User: The target is a tetratricopeptide repeat protein from Chryseobacterium.

Target sequence: MNNITKRLENIKKLQAKRWENEEENWDEISELLINELDEILLIESENTVALINLGAIYSDLGENEKAMYCLKQALNLGSEDKNLYINLAIVMVGLGMHAEEYHEYLEIAEDKEEDPLTFKAYFDPQSH

Starting minibinder: MLTKKELKKAVRKARRALRILIEERIEMRKQGVDDPELKEAIEKMIEAAEENYAALNEELRRS

In silico complex, binder last:
């Protein structure tokens, strides 16, 4: 458990670096993130933080069907993380789905807190 | 004419832009912002960002 949390913390730091250096390393760092998240899920298959973050990575890569699968698994496992709901809605937009299919998720997200280990979709280097 | 690499970059920028606007709307609603012109502006910006992101995703899928 503590080891998995430490790995998730390192994954979040690597995600931030991916956005800072995206011209040089986008594909390479994305592959590293996927591999680390997959290894975590081999150990804890129901880890909703890992599922949400993996879904966010696939969404960033345009792999929207894979993203949807990961995020739906986290939803079915009972995650109420703000980033889950926003990422679901964004993936649905990317799939060309109608607003009535994702609007509810955005409304739900308004009242949720984010898990400190899930990826923010918006990187702000001045956020603390 | 965008290369596939440039299109991938455009897609992720469009996703980031959409997320920023969604988070801004959430914050406006939490703070109780009631200005109808500002509320209409954010809704129009989100709709445009959604359309742009969906169109770029479709273009990337076809590339």
């Amino acid at each position: 458990m503590n080891n998995i949390t430490k790995r998730l913390e390192n994954i979040k730091k690597l995600q931030a670096k991916r956005w800072e250096n995206e011209e040089e390393n986008w594909d390479e760092i994305s592959e590293l993130l996927i591999n680390e998240l997959d290894e975590i899920l081999l150990i804890e298959s129901e880890n909703t933080v890992a599922l949400i973050n993996l879904g966010a990575i696939y969404s960033d890569l345009g792999e929207n069907e894979k993203a949807m699968y990961c995020l739906k698994q986290a939803l079915n496992l009972g995650s109420e993380d703000k980033n889950l709901y926003i990422n679901l809605a964004i993936v649905m937009v990317g799939l060309g789905m109608h607003a009535e299919e994702y609007h509810e998720y955005l409304e739900i997200a308004e009242d949720k807190e984010e898990d400190p280990l899930t990826f923010k979709a918006y990187f702000d280097p001045q956020s603390h | 004419m965008l290369t596939k690499k440039e299109l991938k970059k455009a897609v992720r920028k469009a996703r980031r832009a959409l997320r920023i606007l969604i988070e801004e709307r959430i914050e406006m609603r939490k703070q109780g912002v009631d200005d109808p012109e500002l509320k209409e502006a954010i809704e129009k910006m989100i709709e445009a960002a959604e359309e742009n992101y969906a169109a770029l995703n479709e273009e990337l899928r076809r590339s």

All structures and changes in binding discussed here are computed predictions, not laboratory measurements.

What does Arg29→Tyr do in the binder's first helix?

Reply: The predicted effect is strongly negative. Tyrosine still rests against the target's Glu110 but cannot reproduce arginine's salt bridge, suggesting that the charge matters. The binder's Tyr53 and Asn57 also lose contacts, which may contribute. The starting design remains the incumbent, the best so far.

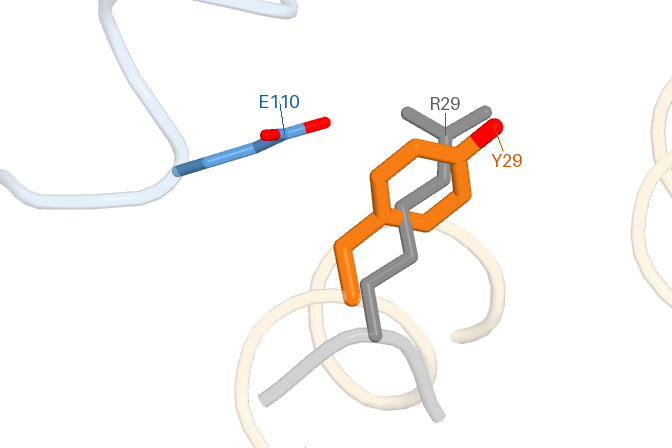
Arg29→Tyr beside target Glu110, with the old side chain gray, the new one orange and the target's residues blue. Only one of the repeated predictions is pictured each time, with dashes for its possible hydrogen bonds; some don't hold up in repeat predictions, and the text doesn't count them.

User: What about the binder's Glu23→Phe, on the same helix?

Reply: The modelled interaction is essentially unchanged, so the incumbent stays. Glutamate only grazes the target's Ile86, whereas the ring lies against Ile86, Ala121 and Tyr122. Meanwhile, binder Arg19 trades hydrogen bonds to target Asn83 and Asn87 for a salt bridge with Asp60, so gains and losses may cancel.

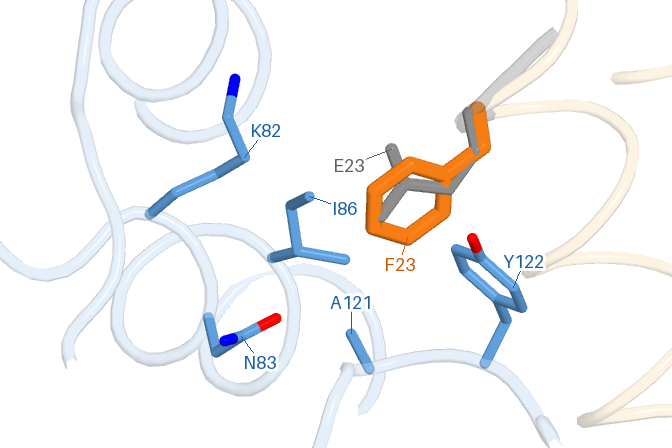
Glu23→Phe with target Ile86, Ala121 and Tyr122.

User: And Arg25→Ala?

Reply: This variant underperforms badly in silico and is dropped. Arg25, in the first helix, merely brushes the target's Leu106, yet with alanine the binder cannot be placed reliably. Such a faint contact does not explain so large a loss.

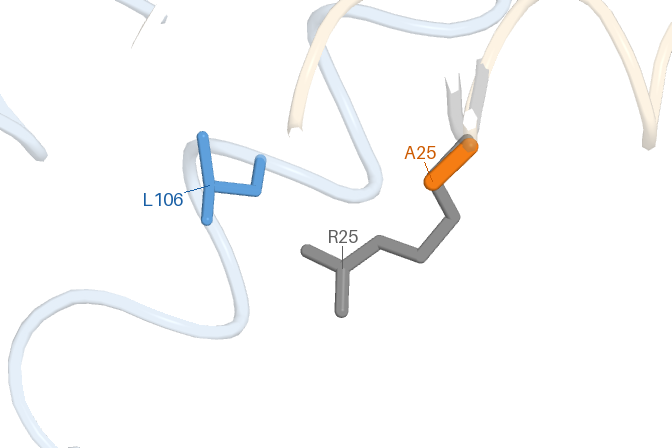
Arg25→Ala laid onto the earlier design's pose, near target Leu106.

User: How does Lys9→Gln fare?

Reply: The modelled interaction gets weaker, so lysine stays. Early in the first helix, it forms a salt bridge with the target's Glu23. Neutral glutamine hardly reaches that residue, and the missing charge pair probably outweighs the new hydrogen bonds from binder Arg15 to the target's backbone.

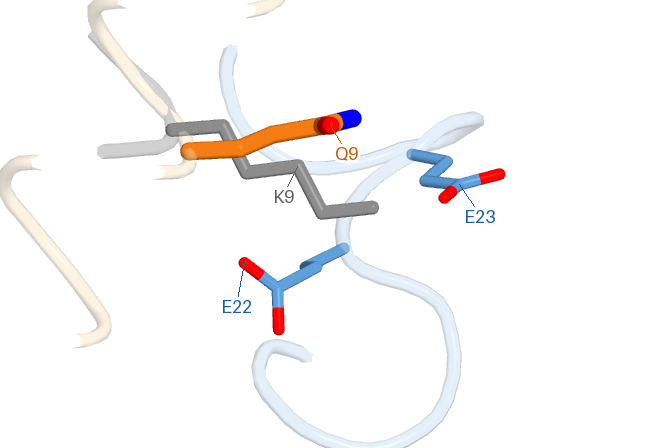
Lys9→Gln near target Glu22 and Glu23.

User: What happens with Asn57→Leu in the second helix?

Reply: Its predicted effect is negative, and the incumbent holds. Leucine preserves the contact with the target's Gly94, but its hydrocarbon side chain cannot make asparagine's hydrogen bond to target Asn64. That polar link appears useful.

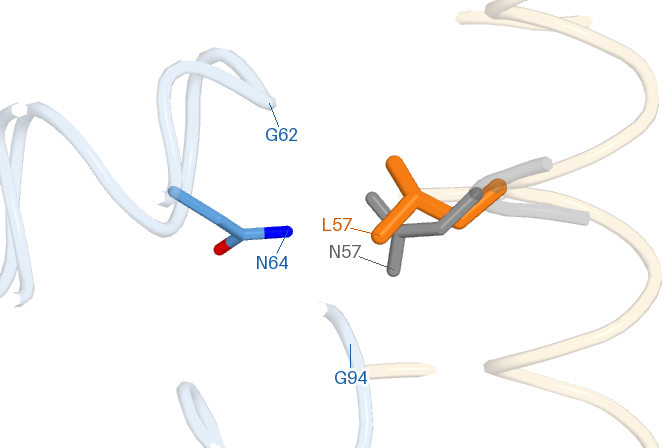
Asn57→Leu with target Asn64 and Gly94.

User: Back on the first helix, what about Arg12→Trp?

Reply: It underperforms in silico and is set aside. Arginine lies against the target's Trp26 and pairs with its Glu22. Tryptophan touches target Trp19, Trp26 and Asp60, but this broader contact apparently does not make up for the lost salt bridge or the added bulk.

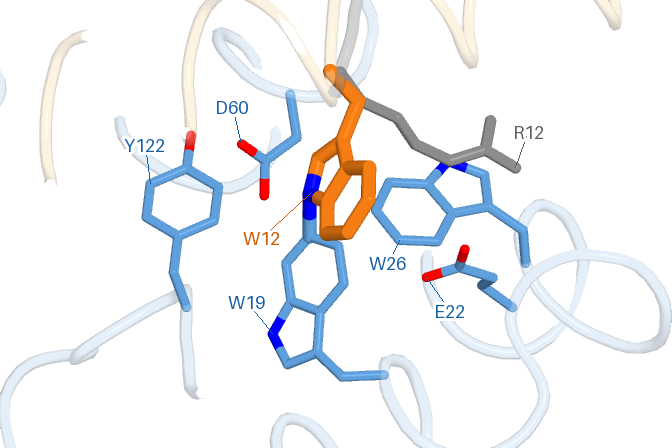
Arg12→Trp among target Trp19, Glu22, Trp26 and Asp60.

User: And Leu18→Trp?

Reply: The modelled interaction gets much weaker, so leucine is retained. From the middle of the first helix, it makes a hydrophobic contact with the target's Val93. The variant has no dependable bound arrangement, plausibly because the large indole ring does not fit there.

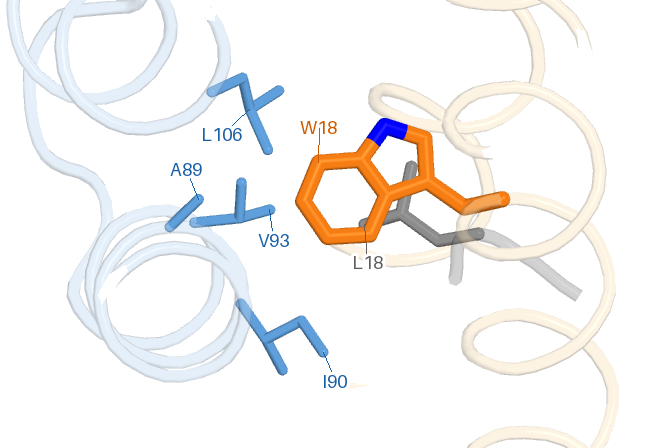
Leu18→Trp near target Ile90, Val93 and Leu106.

User: What does Ile46→Val do?

Reply: It outperforms the starting design in silico and becomes the incumbent. Neither side chain at this second-helix position touches the target consistently. Elsewhere, binder Arg16 gains a salt bridge with target Glu22, and binder Arg19 meets target Tyr122. Removing a methyl group might adjust how the helices sit together, but the contacts establish no cause.

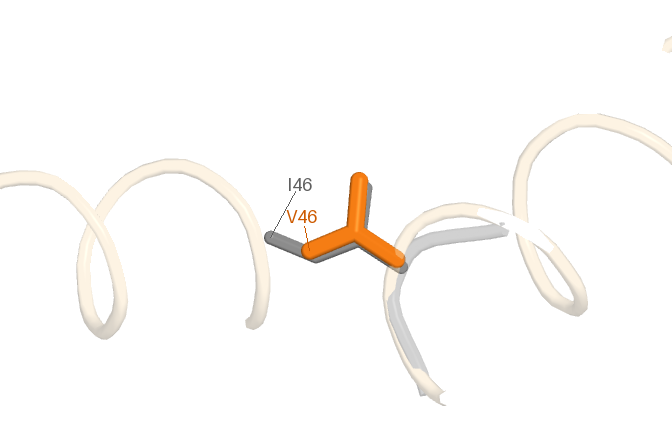
Ile46→Val, with no target residue close enough to draw.

User: With Val46 in place, how does Arg15→Thr compare?

Reply: The predicted effect is negative, and arginine stays. This first-helix residue forms a hydrogen bond with the target's Ser59, a salt bridge with Asp60 and a nonpolar contact with Ile90. Threonine only skims Ile90, and likely lacks the reach and charge this site favors.

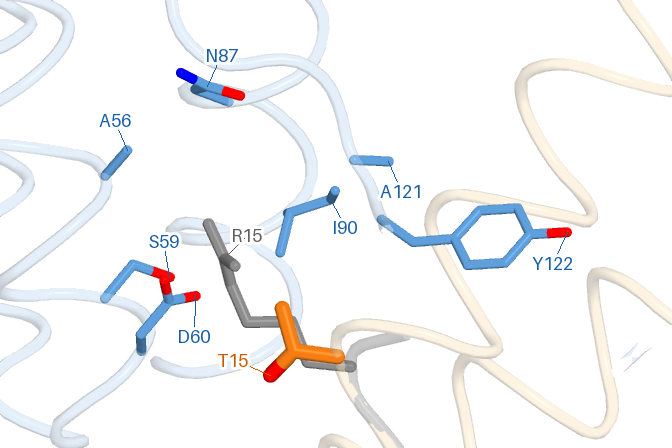
Arg15→Thr with target Ser59, Asp60 and Ile90.

User: What about Arg12→Pro?

Reply: The modelled interaction gets stronger, and Pro12 joins Val46 in the incumbent. Proline gives up the salt bridge with the target's Glu22, keeps contact with its Trp19 and Trp26, and adds Asp60. Binder Leu18 also shifts from target Val93 to Ile90, and binder Tyr53 gains a hydrogen bond to target Ser59. Tryptophan at position 12 reaches the same partners as proline without benefit, so the advantage may come from proline's compact ring or its effect on the helix backbone.

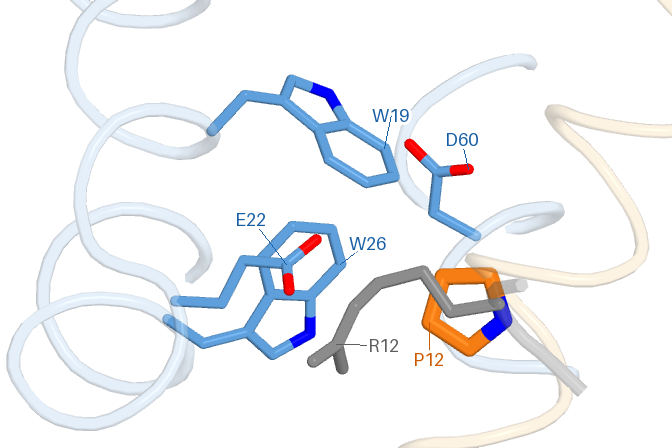
Arg12→Pro among target Trp19, Glu22, Trp26 and Asp60.

User: How does Arg19→Phe turn out?

Reply: It underperforms by a wide margin in silico and is discarded. From the first helix, arginine donates hydrogen bonds to the target's Asn83, Asn87 and Ala121 backbone. Phenylalanine cannot, and the binder adopts a different pose, with the ring against target Val93, Leu106 and Phe123. Arg19 may therefore help set the binder's orientation.

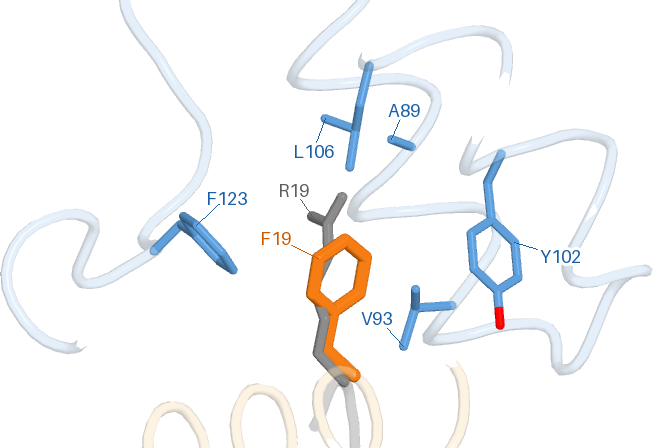
Arg19→Phe near target Val93, Leu106 and Phe123, with the old binder laid onto the new pose.

User: And Arg15→Gln?

Reply: The modelled interaction weakens, leaving the incumbent in place. Glutamine hydrogen-bonds to the target's Ser59 and Asp60 and still meets Ile90, but the salt bridge with Asp60 and the hydrogen bond to Asn87 disappear. Together with the threonine variant, this suggests that polarity alone cannot substitute for a long, positive side chain.

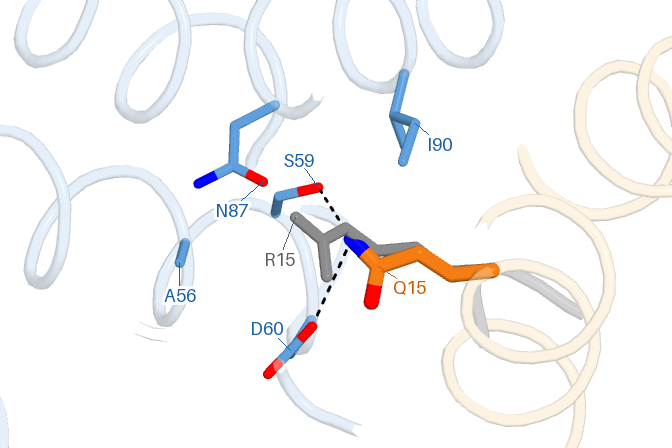
Arg15→Gln with target Ser59, Asp60, Asn87 and Ile90.

User: What does Tyr53→Phe do in the second helix?

Reply: The predicted effect is positive, so Phe53 is carried forward with Pro12 and Val46. Removing the hydroxyl sacrifices the hydrogen bond to the target's Ser59, while the ring still covers its Ile90, Val93 and Gly94. On this largely nonpolar patch, stripping water from a hydroxyl may cost more than the bond returns.

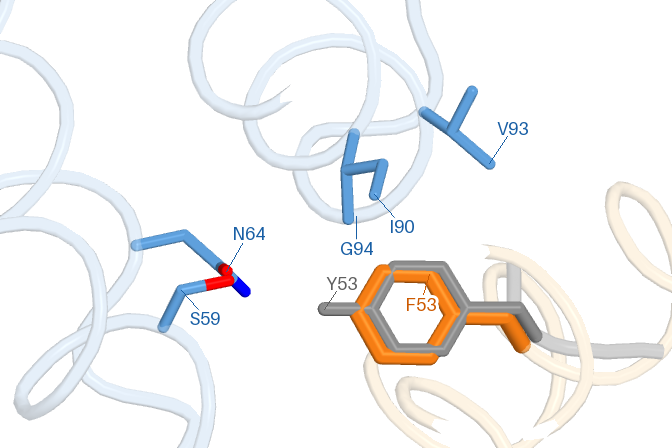
Tyr53→Phe with target Ser59, Ile90, Val93 and Gly94.

User: How about Arg61→Tyr?

Reply: The modelled interaction becomes far weaker, and the replacement is not kept. Near the end of the second helix, arginine hydrogen-bonds to the backbone of the target's Gly94, while tyrosine finds no lasting contact. That bond may secure this end of the binder.

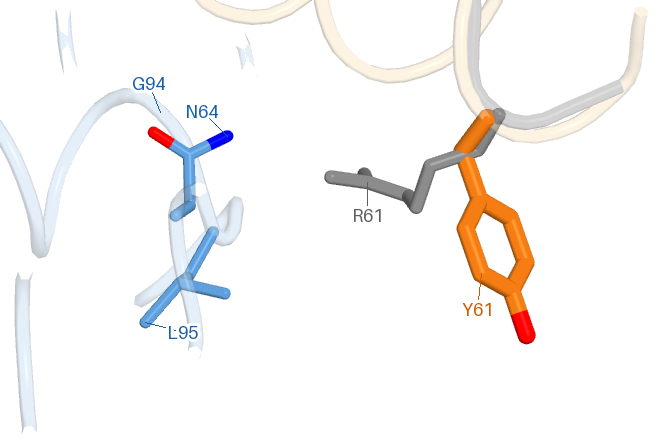
Arg61→Tyr near target Asn64, Gly94 and Leu95.

User: What happens with the binder's Glu23→Tyr?

Reply: The predicted effect is neutral, so the incumbent stands. Here glutamate leans on the target's Tyr122. Tyrosine instead contacts target Lys82, Ile86 and Ala121 and hydrogen-bonds to Asn83. As with phenylalanine, a ring fits at this position without evident benefit.

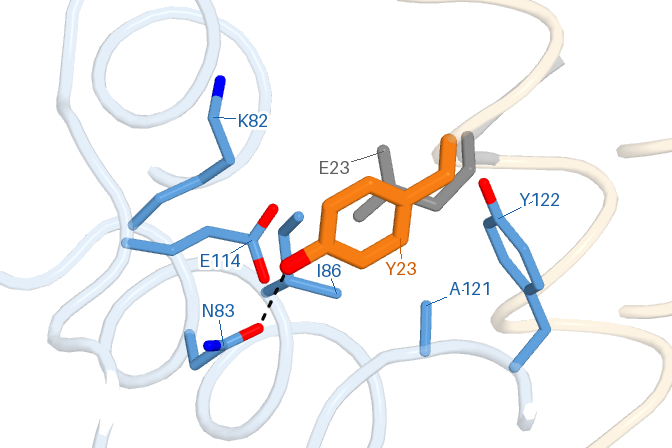
Glu23→Tyr with target Lys82, Asn83, Ile86, Ala121 and Tyr122.

User: And Pro12→Arg?

Reply: This reversal underperforms in silico, so proline remains. Arginine recovers the salt bridge with the target's Glu22 and still touches Trp19 and Trp26, but loses Asp60, while binder Ala54 parts from target Val93. The preference for proline thus persists with Phe53 present.

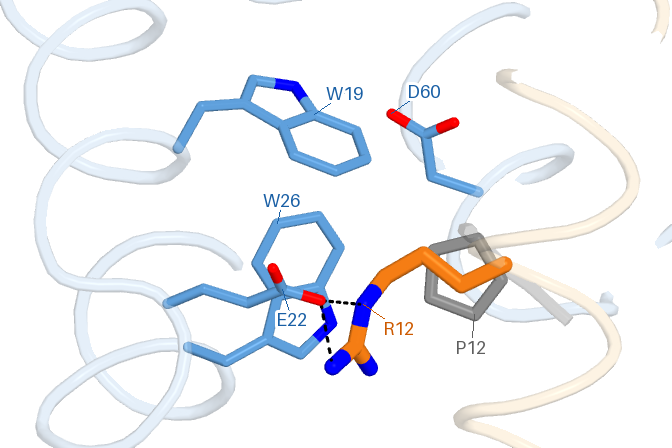
Pro12→Arg among target Trp19, Glu22, Trp26 and Asp60.

User: What about Glu50→Ile in the second helix?

Reply: It performs about as well as the incumbent in silico and is not adopted. Isoleucine keeps the contacts with the target's Val93 and Tyr102 but cannot hydrogen-bond to the latter. That bond seems dispensable, or nonpolar contact compensates for it.

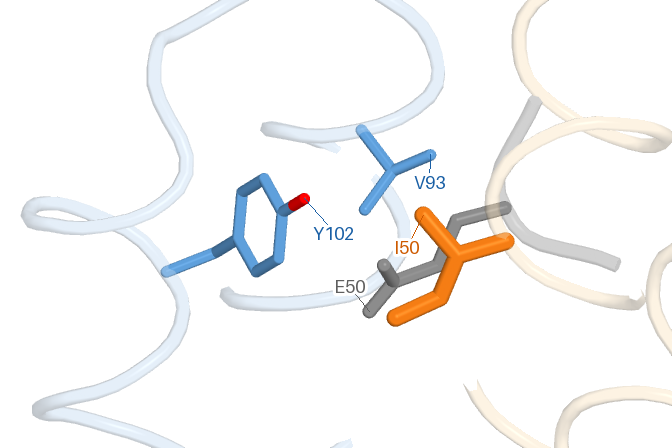
Glu50→Ile beside target Val93 and Tyr102.

User: How does Ile20→Gln fare in the first helix?

Reply: The modelled interaction holds steady, and isoleucine stays. Contact moves from the target's Tyr122 to its neighbor Phe123, suggesting that a polar side chain can serve about equally well along this loop.

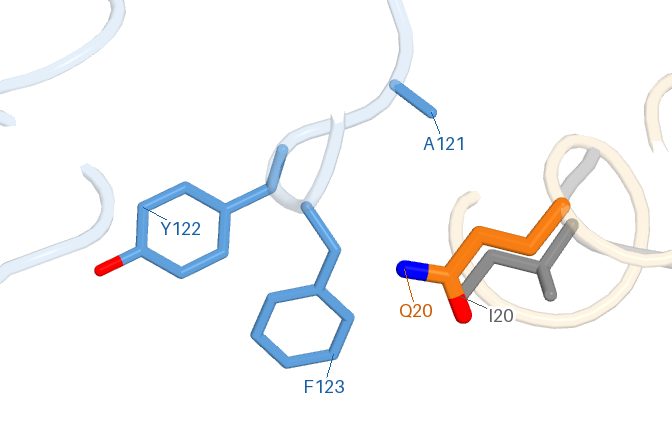
Ile20→Gln near target Ala121, Tyr122 and Phe123.

User: And Ile20→Met?

Reply: The predicted effect is again negligible, and the incumbent is unchanged. Flexible methionine replaces isoleucine's contact with target Tyr122 with glancing touches on Ala121, Tyr122 and Asp124. Binder Arg19 gains contacts with target Phe119 and Lys120, but no net advantage follows.

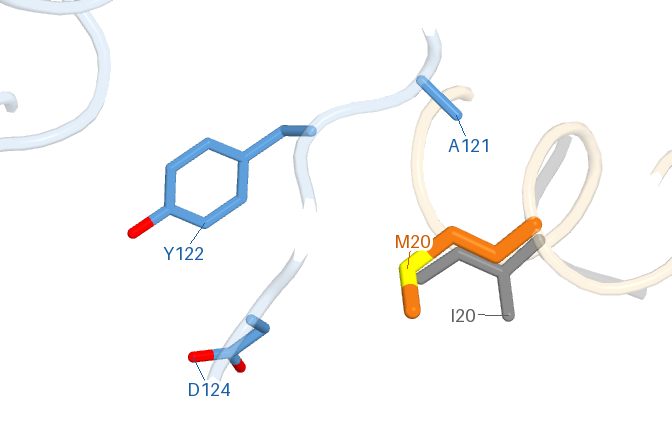
Ile20→Met near target Ala121, Tyr122 and Asp124.

User: Which design is best overall, and what does this target want from a binder?

Reply: The best carries Arg12→Pro/Ile46→Val/Tyr53→Phe. It far outperforms the starting design in silico, and its interface is predicted with confidence.

Final sequence: MLTKKELKKAVPKARRALRILIEERIEMRKQGVDDPELKEAIEKMVEAAEENFAALNEELRRS

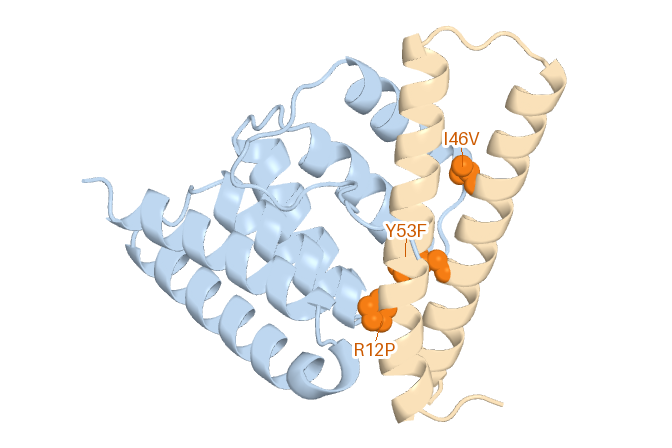
The whole final complex, with the target pale blue, the binder pale orange and the side chains of Arg12→Pro/Ile46→Val/Tyr53→Phe as orange spheres.

The predictions favor long, positive side chains along the binder's first helix: Lys9 for target Glu23, Arg15 for target Ser59, Asp60 and Asn87, Arg19 for target Asn83 and Asn87, and Arg29 for target Glu110. On the second helix, they favor hydrogen bonds from Asn57 to target Asn64 and from Arg61 to the backbone of target Gly94.

For nonpolar contact, they prefer binder Pro12 against the target's Trp19 and Trp26, and binder Leu18 and Phe53 around the target's Ile90. They also favor the binder's Val46 and Arg25, although direct contacts explain neither. Binder positions 20, 23 and 50 tolerate the replacements tried without improving.

The predictions argue against neutralizing those positive residues, putting leucine at binder position 57, or placing tryptophan at 12 or 18. Extra contacts alone are a poor guide here, since every retained replacement makes its side chain smaller.